Client: The target is the DUF2922 domain-containing protein from Weissella: MKTLDLVFAAKNTDKPGAKAHWKLKDVDENLAPAVVEQAMRDLASFDFLVDAKGVQRFGDPIGAAYVVTTKDPLF

The starting nanobody is: AVQLQASGGGFVQPGGSLRLSCAASGFNFRTILMGWFRQAPGKEREFVSAIIFVFRTTYYADSVKGRFTISRDNSKNTVYLQMNSLRAEDTATYYCAALIRDVGSTGPPNDYWGQGTQVTVSS

Co-folded model of the target and the binder:
Amino acid sequence: MKTLDLVFAAKNTDKPGAKAHWKLKDVDENLAPAVVEQAMRDLASFDFLVDAKGVQRFGDPIGAAYVVTTKDPLF
Amino acid sequence: AVQLQASGGGFVQPGGSLRLSCAASGFNFRTILMGWFRQAPGKEREFVSAIIFVFRTTYYADSVKGRFTISRDNSKNTVYLQMNSLRAEDTATYYCAALIRDVGSTGPPNDYWGQGTQVTVSS
């Protein structure tokens, strides 16, 4: 199973350099990098994706990666 | 230009259900996100629900979680809001909104708003 981990600059905190991770399951496993990056920039430009305090959750895109978790049993 | 058409509002008793729909139409565009907002008289417009097309992920305001479900049509730029267990406080004008990128545009995507559809939950 692959998870898509989207990383943005965090806007819902005052900490300098803070990052917001958005981990998505059940997405297409072969999205092109340019498609993902464009979607992230578009989402960062839209005001209604805010937290409970009304602060926009997402800033500038920092990165994206597919994450694969495996379990290697010892016994 | 892209136009949004919302429909499905009406009068319903508390505990009842309604299904709203919103369709985007036009030429050479990609829908990034579609969602629903509502505004009751004397109140500010508030977020209800949204779905991000490329990722197929959904979002809900806390006040509607577990009662409302947003979904999209497989082959169209159409979203639905299934509203169950309706309460008097859900009474509002519901607005469809979309974030859309025109194909060939170099600027940021634009937000589009449909006409409101009235939902009234009688007490």

Consultant: Every structure and binding effect discussed here is computed, not measured.

Client: Numbering the binder sequentially, what comes of F to W at position 55, L to M at 99 and R to H at 101?

Consultant: The design is predicted to bind worse. F55, in CDR2, lies against a leucine-rich target patch, while in CDR3, L99 meets target F46 and R101 forms a salt bridge with target D42. The variant cannot be placed reliably, and no single substitution can be blamed.

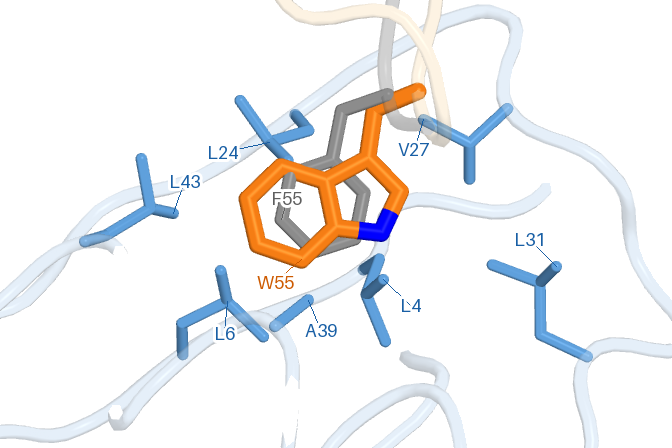
F to W at position 55 is shown near target L4, L6, L24 and L43, with the old side chain gray, the new orange and the target's residues blue. Throughout, dashed lines are the polar contacts of just the one model drawn; a bond that most other predictions lack is treated as absent in the text.

Client: And T to I at position 31?

Consultant: It is a better predicted binder and becomes the running best. Neither side chain at this CDR1 position steadily touches the target. Binder Y59 gains contact with target L49, so the benefit may be indirect.

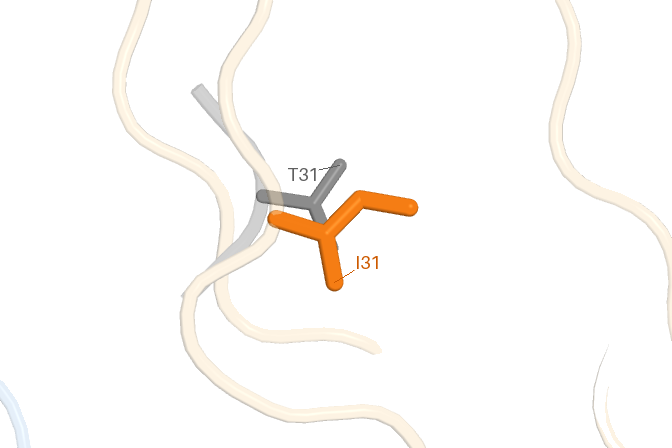
T to I at position 31 has no target residue close enough to draw.

Client: What about F to S at position 29, T to S at 57 and T to G at 106?

Consultant: Predicted binding is about the same, so none is kept. Positions 29 and 106 have no lasting target contact, and serine at 57 meets target L24 as threonine does.

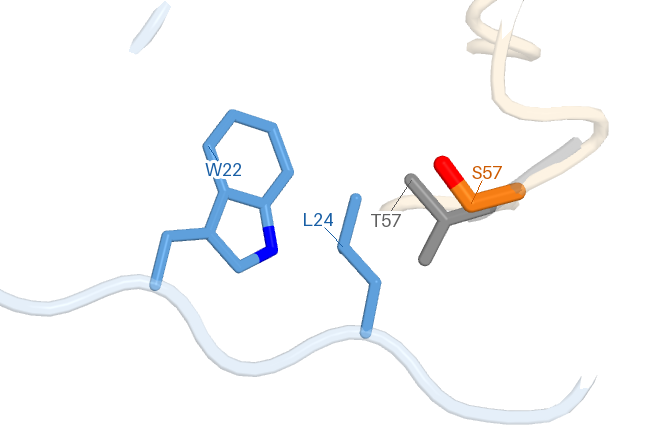
T to S at position 57 appears beside target W22 and L24.

Client: R to K at position 101?

Consultant: This is a poorer predicted binder, with no dependable placement. Lysine keeps the positive charge, so pairing with target D42 may need arginine's reach and broad, hydrogen-bonding tip.

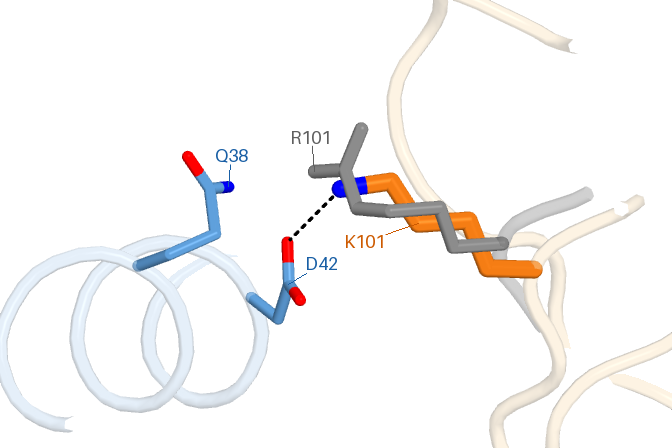
R to K at position 101 is shown with target Q38 and D42.

Client: How about I to F at position 52, T to S at 57 and L to V at 99?

Consultant: The design is predicted to bind better, and all three join the running best. In CDR2, I52 touches target W22 and L43, whereas F52 lies along the target helix at A39, D42 and L43, reaching F46. S57 lets go of target L24, and V99 keeps target F46 but loses D42. Binder F55 and Y59 also gain hydrophobic contacts. The new ring plausibly helps, though this design cannot separate the three.

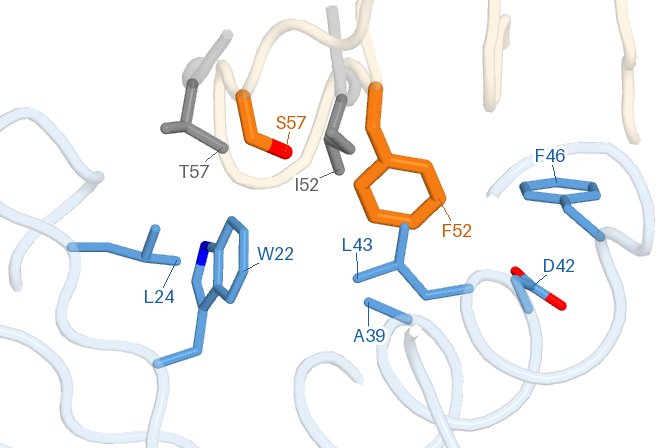
I to F at position 52 and T to S at 57 appear with target W22, L24, A39, D42, L43 and F46.

Client: Next, I to K at position 32, V to Y at 54 and R to N at 101?

Consultant: That gives a far poorer predicted binder with no trustworthy complex. In the running best, I32 touches target D42, V54 touches target A39, and R101 spans target Q38 and D42. Losing the salt bridge or crowding the helix could contribute.

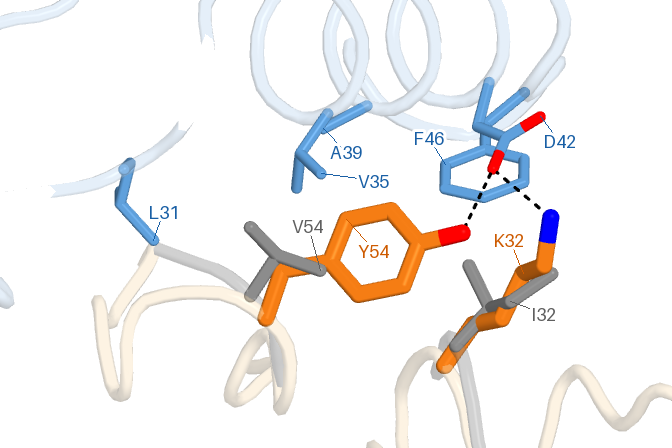
V to Y at position 54 and I to K at 32 appear with target L31, V35, A39, D42 and F46.

Client: I to N at position 32, F to I at 55 and Y to V at 59?

Consultant: It is predicted to bind far worse, and its placement is uncertain. F55 fills the leucine-rich patch, and Y59 covers target L43, L49 and F58. Smaller side chains probably cover these oily surfaces poorly, although replacing I32 beside target D42 may also matter.

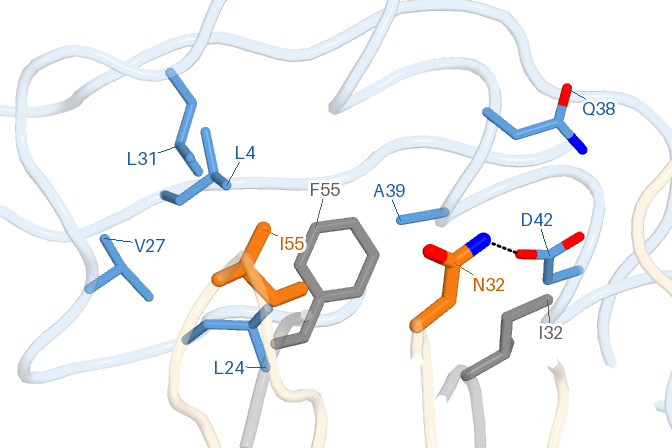
F to I at position 55 and I to N at 32 appear with target L4, L24, L31, A39 and D42.

Client: What does V to F at position 99 do?

Consultant: It makes a better predicted binder, the new running best. Valine reaches only target F46, while phenylalanine meets F48 too, suggesting that a ring suits this aromatic loop. Binder P109 also gains target F46, and binder V54 gains target L31.

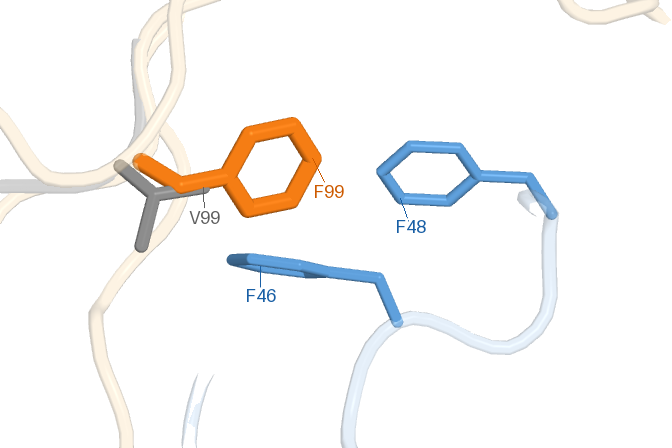
V to F at position 99 is shown with target F46 and F48.

Client: And F to I at position 52?

Consultant: The design is predicted to bind far worse and has no reliable placement. This lone reversal shows that F52 matters here, probably because its flat ring spans target A39, D42, L43 and F46.

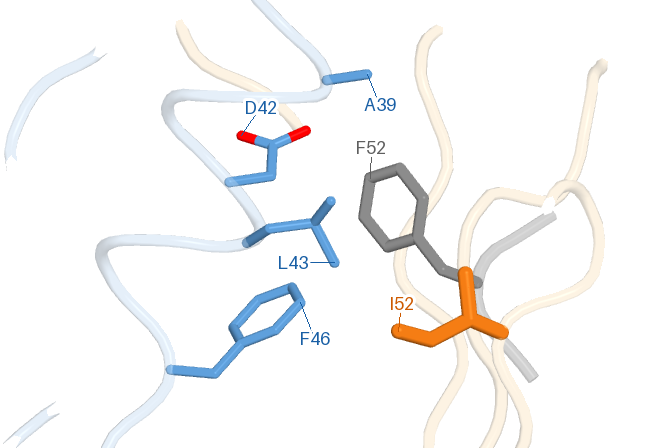
F to I at position 52 appears beside target A39, D42, L43 and F46.

Client: L to A at position 33?

Consultant: Predicted binding hardly changes, and the running best keeps leucine. In CDR1, alanine retains target F46 but loses F48. Binder F52 picks up target W22, F48 and L49, which may compensate.

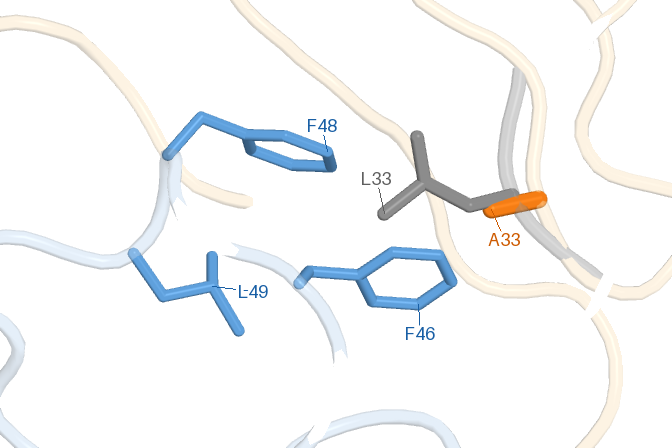
L to A at position 33 is shown with target F46, F48 and L49.

Client: What about F to L at position 99?

Consultant: It is a far poorer predicted binder, without a convincing complex. Leucine is hydrophobic too, so target F46 and F48 seem to favor phenylalanine's aromatic shape.

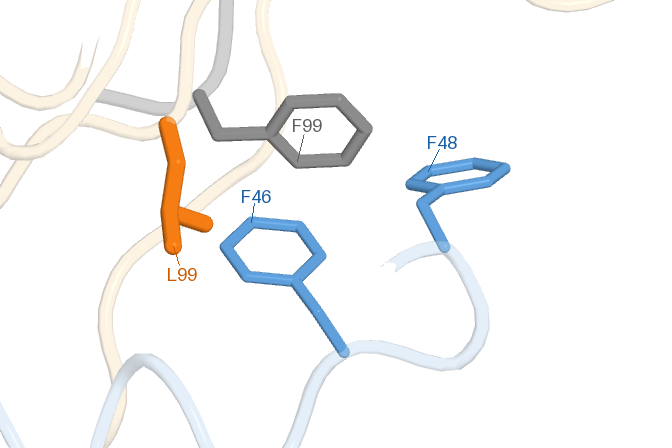
F to L at position 99 appears beside target F46 and F48.

Client: S to F at position 57?

Consultant: This design is predicted to bind far worse. Serine only grazes target L24, while phenylalanine reaches target W22, L43 and F58. However, binder Y59 loses L43 and F58, instead hydrogen bonding to target R57 and the V50 backbone. The added ring may displace a better-placed neighbor.

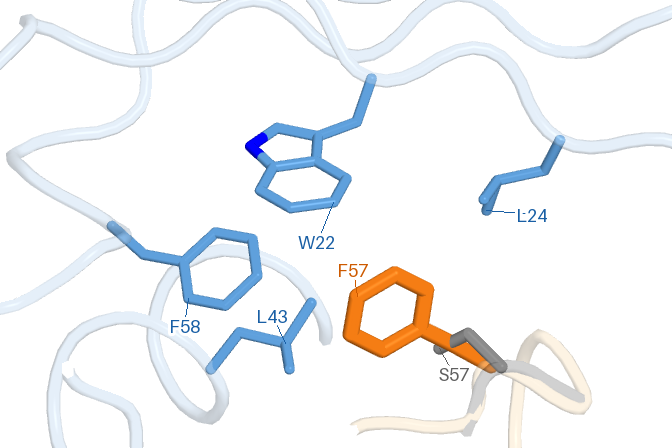
S to F at position 57 is shown with target W22, L24, L43 and F58.

Client: How about F to M at position 55, Y to W at 59 and F to W at 99?

Consultant: The result is a far poorer predicted binder. M55 keeps target L4, L6, L24 and V36 but loses L31, A39, M40 and L43. W59 trades target L43 for W22 and R57, and W99 retains target F46 and F48. The underfilled patch around 55 is a plausible cause, though not isolated.

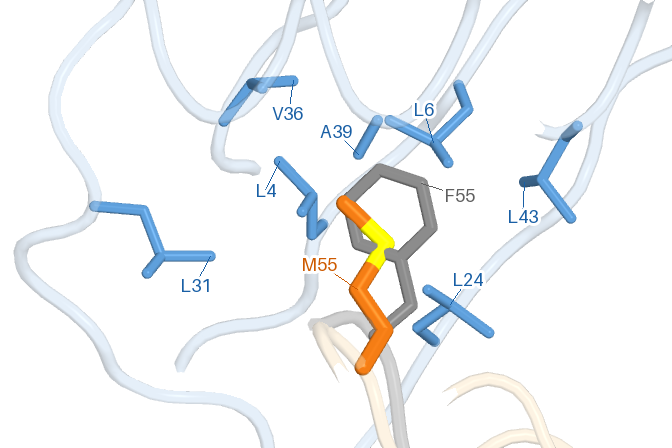
F to M at position 55 appears among target L4, L6, L24, L31, V36, A39 and L43.

Client: R to K at position 56?

Consultant: It is a comparable predicted binder, and arginine stays. In CDR2, R56 hydrogen bonds to the backbone of target D26, which lysine only brushes, so that bond seems dispensable.

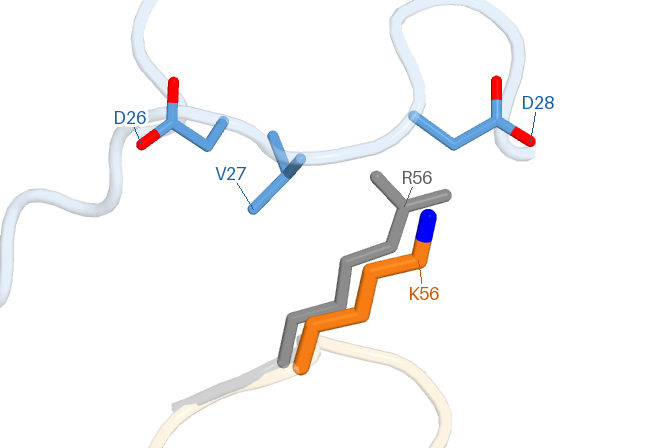
R to K at position 56 is shown with target D26, V27 and D28.

Client: And F to I at position 52, F to L at 99 and D to S at 111?

Consultant: The design is predicted to bind far worse. I52 keeps target L43 and gains W22, but gives up A39, D42 and F46. L99 swaps target F48 for D42, while S111, in CDR3, newly touches target F46. Removing either ring alone is already costly, so their loss probably dominates.

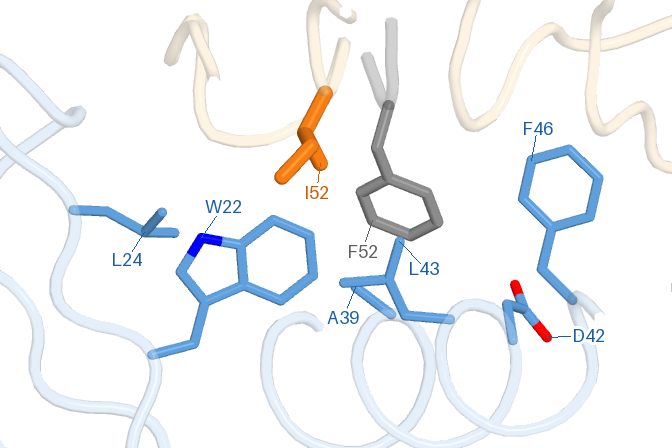
F to I at position 52 appears with target W22, L24, A39, D42, L43 and F46.

Client: L to I at position 33?

Consultant: That is a poorer predicted binder. Both side chains touch target F46 and F48, so the contacts do not explain it.

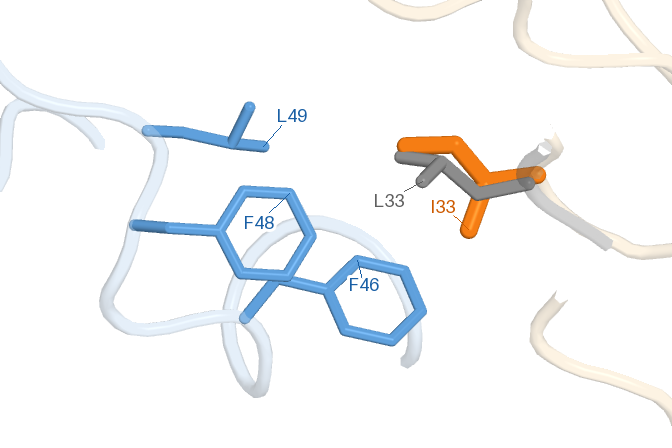
L to I at position 33 appears beside target F46, F48 and L49.

Client: What about R to Y at position 56?

Consultant: It is predicted to bind worse. Tyrosine loses the bond to target D26 and finds no stable contact. Since lysine is tolerated, a flexible, positive side chain may suit this acidic loop.

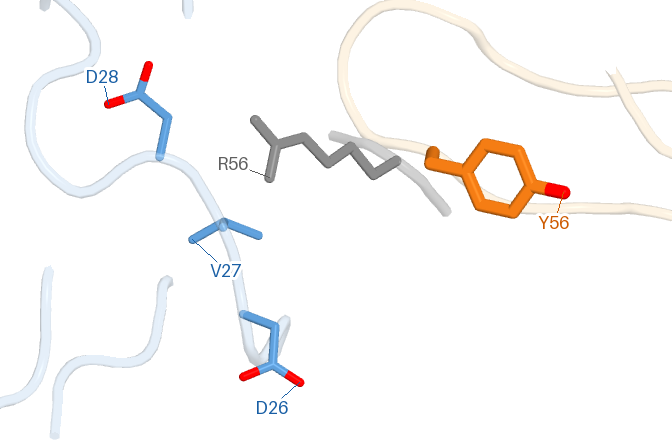
R to Y at position 56 is shown with target D26, V27 and D28.

Client: Which design is best overall?

Consultant: The one carrying T to I at position 31, I to F at 52, T to S at 57 and L to F at 99. It is a far better predicted binder than the start, with moderate confidence in its modelled interface: AVQLQASGGGFVQPGGSLRLSCAASGFNFRIILMGWFRQAPGKEREFVSAIFFVFRSTYYADSVKGRFTISRDNSKNTVYLQMNSLRAEDTATYYCAAFIRDVGSTGPPNDYWGQGTQVTVSS

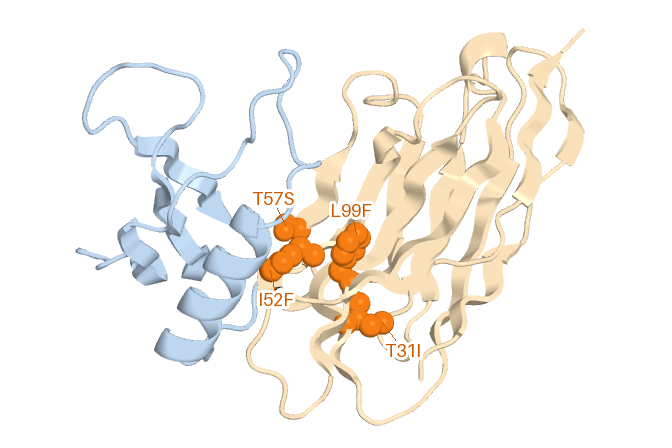
The final complex shows the target in pale blue and the binder in pale orange, with side chains that differ from the start as orange spheres.

Client: So what does this target want from a binder?

Consultant: The predictions favor well-placed aromatic rings: phenylalanine at 52 along the target helix, and at 99 against target F46 and F48. Binder F55 in the leucine-rich patch and Y59 over target L43, L49 and F58 also look important, though they change only alongside other positions. Around that core, the predictions prefer arginine at 101 for target D42, arginine or lysine at 56, isoleucine at 31, and leucine or alanine at 33. They disfavor aliphatic replacements for the rings at 52 and 99, phenylalanine at 57, tyrosine at 56, and even the conservative-looking lysine at 101 and isoleucine at 33.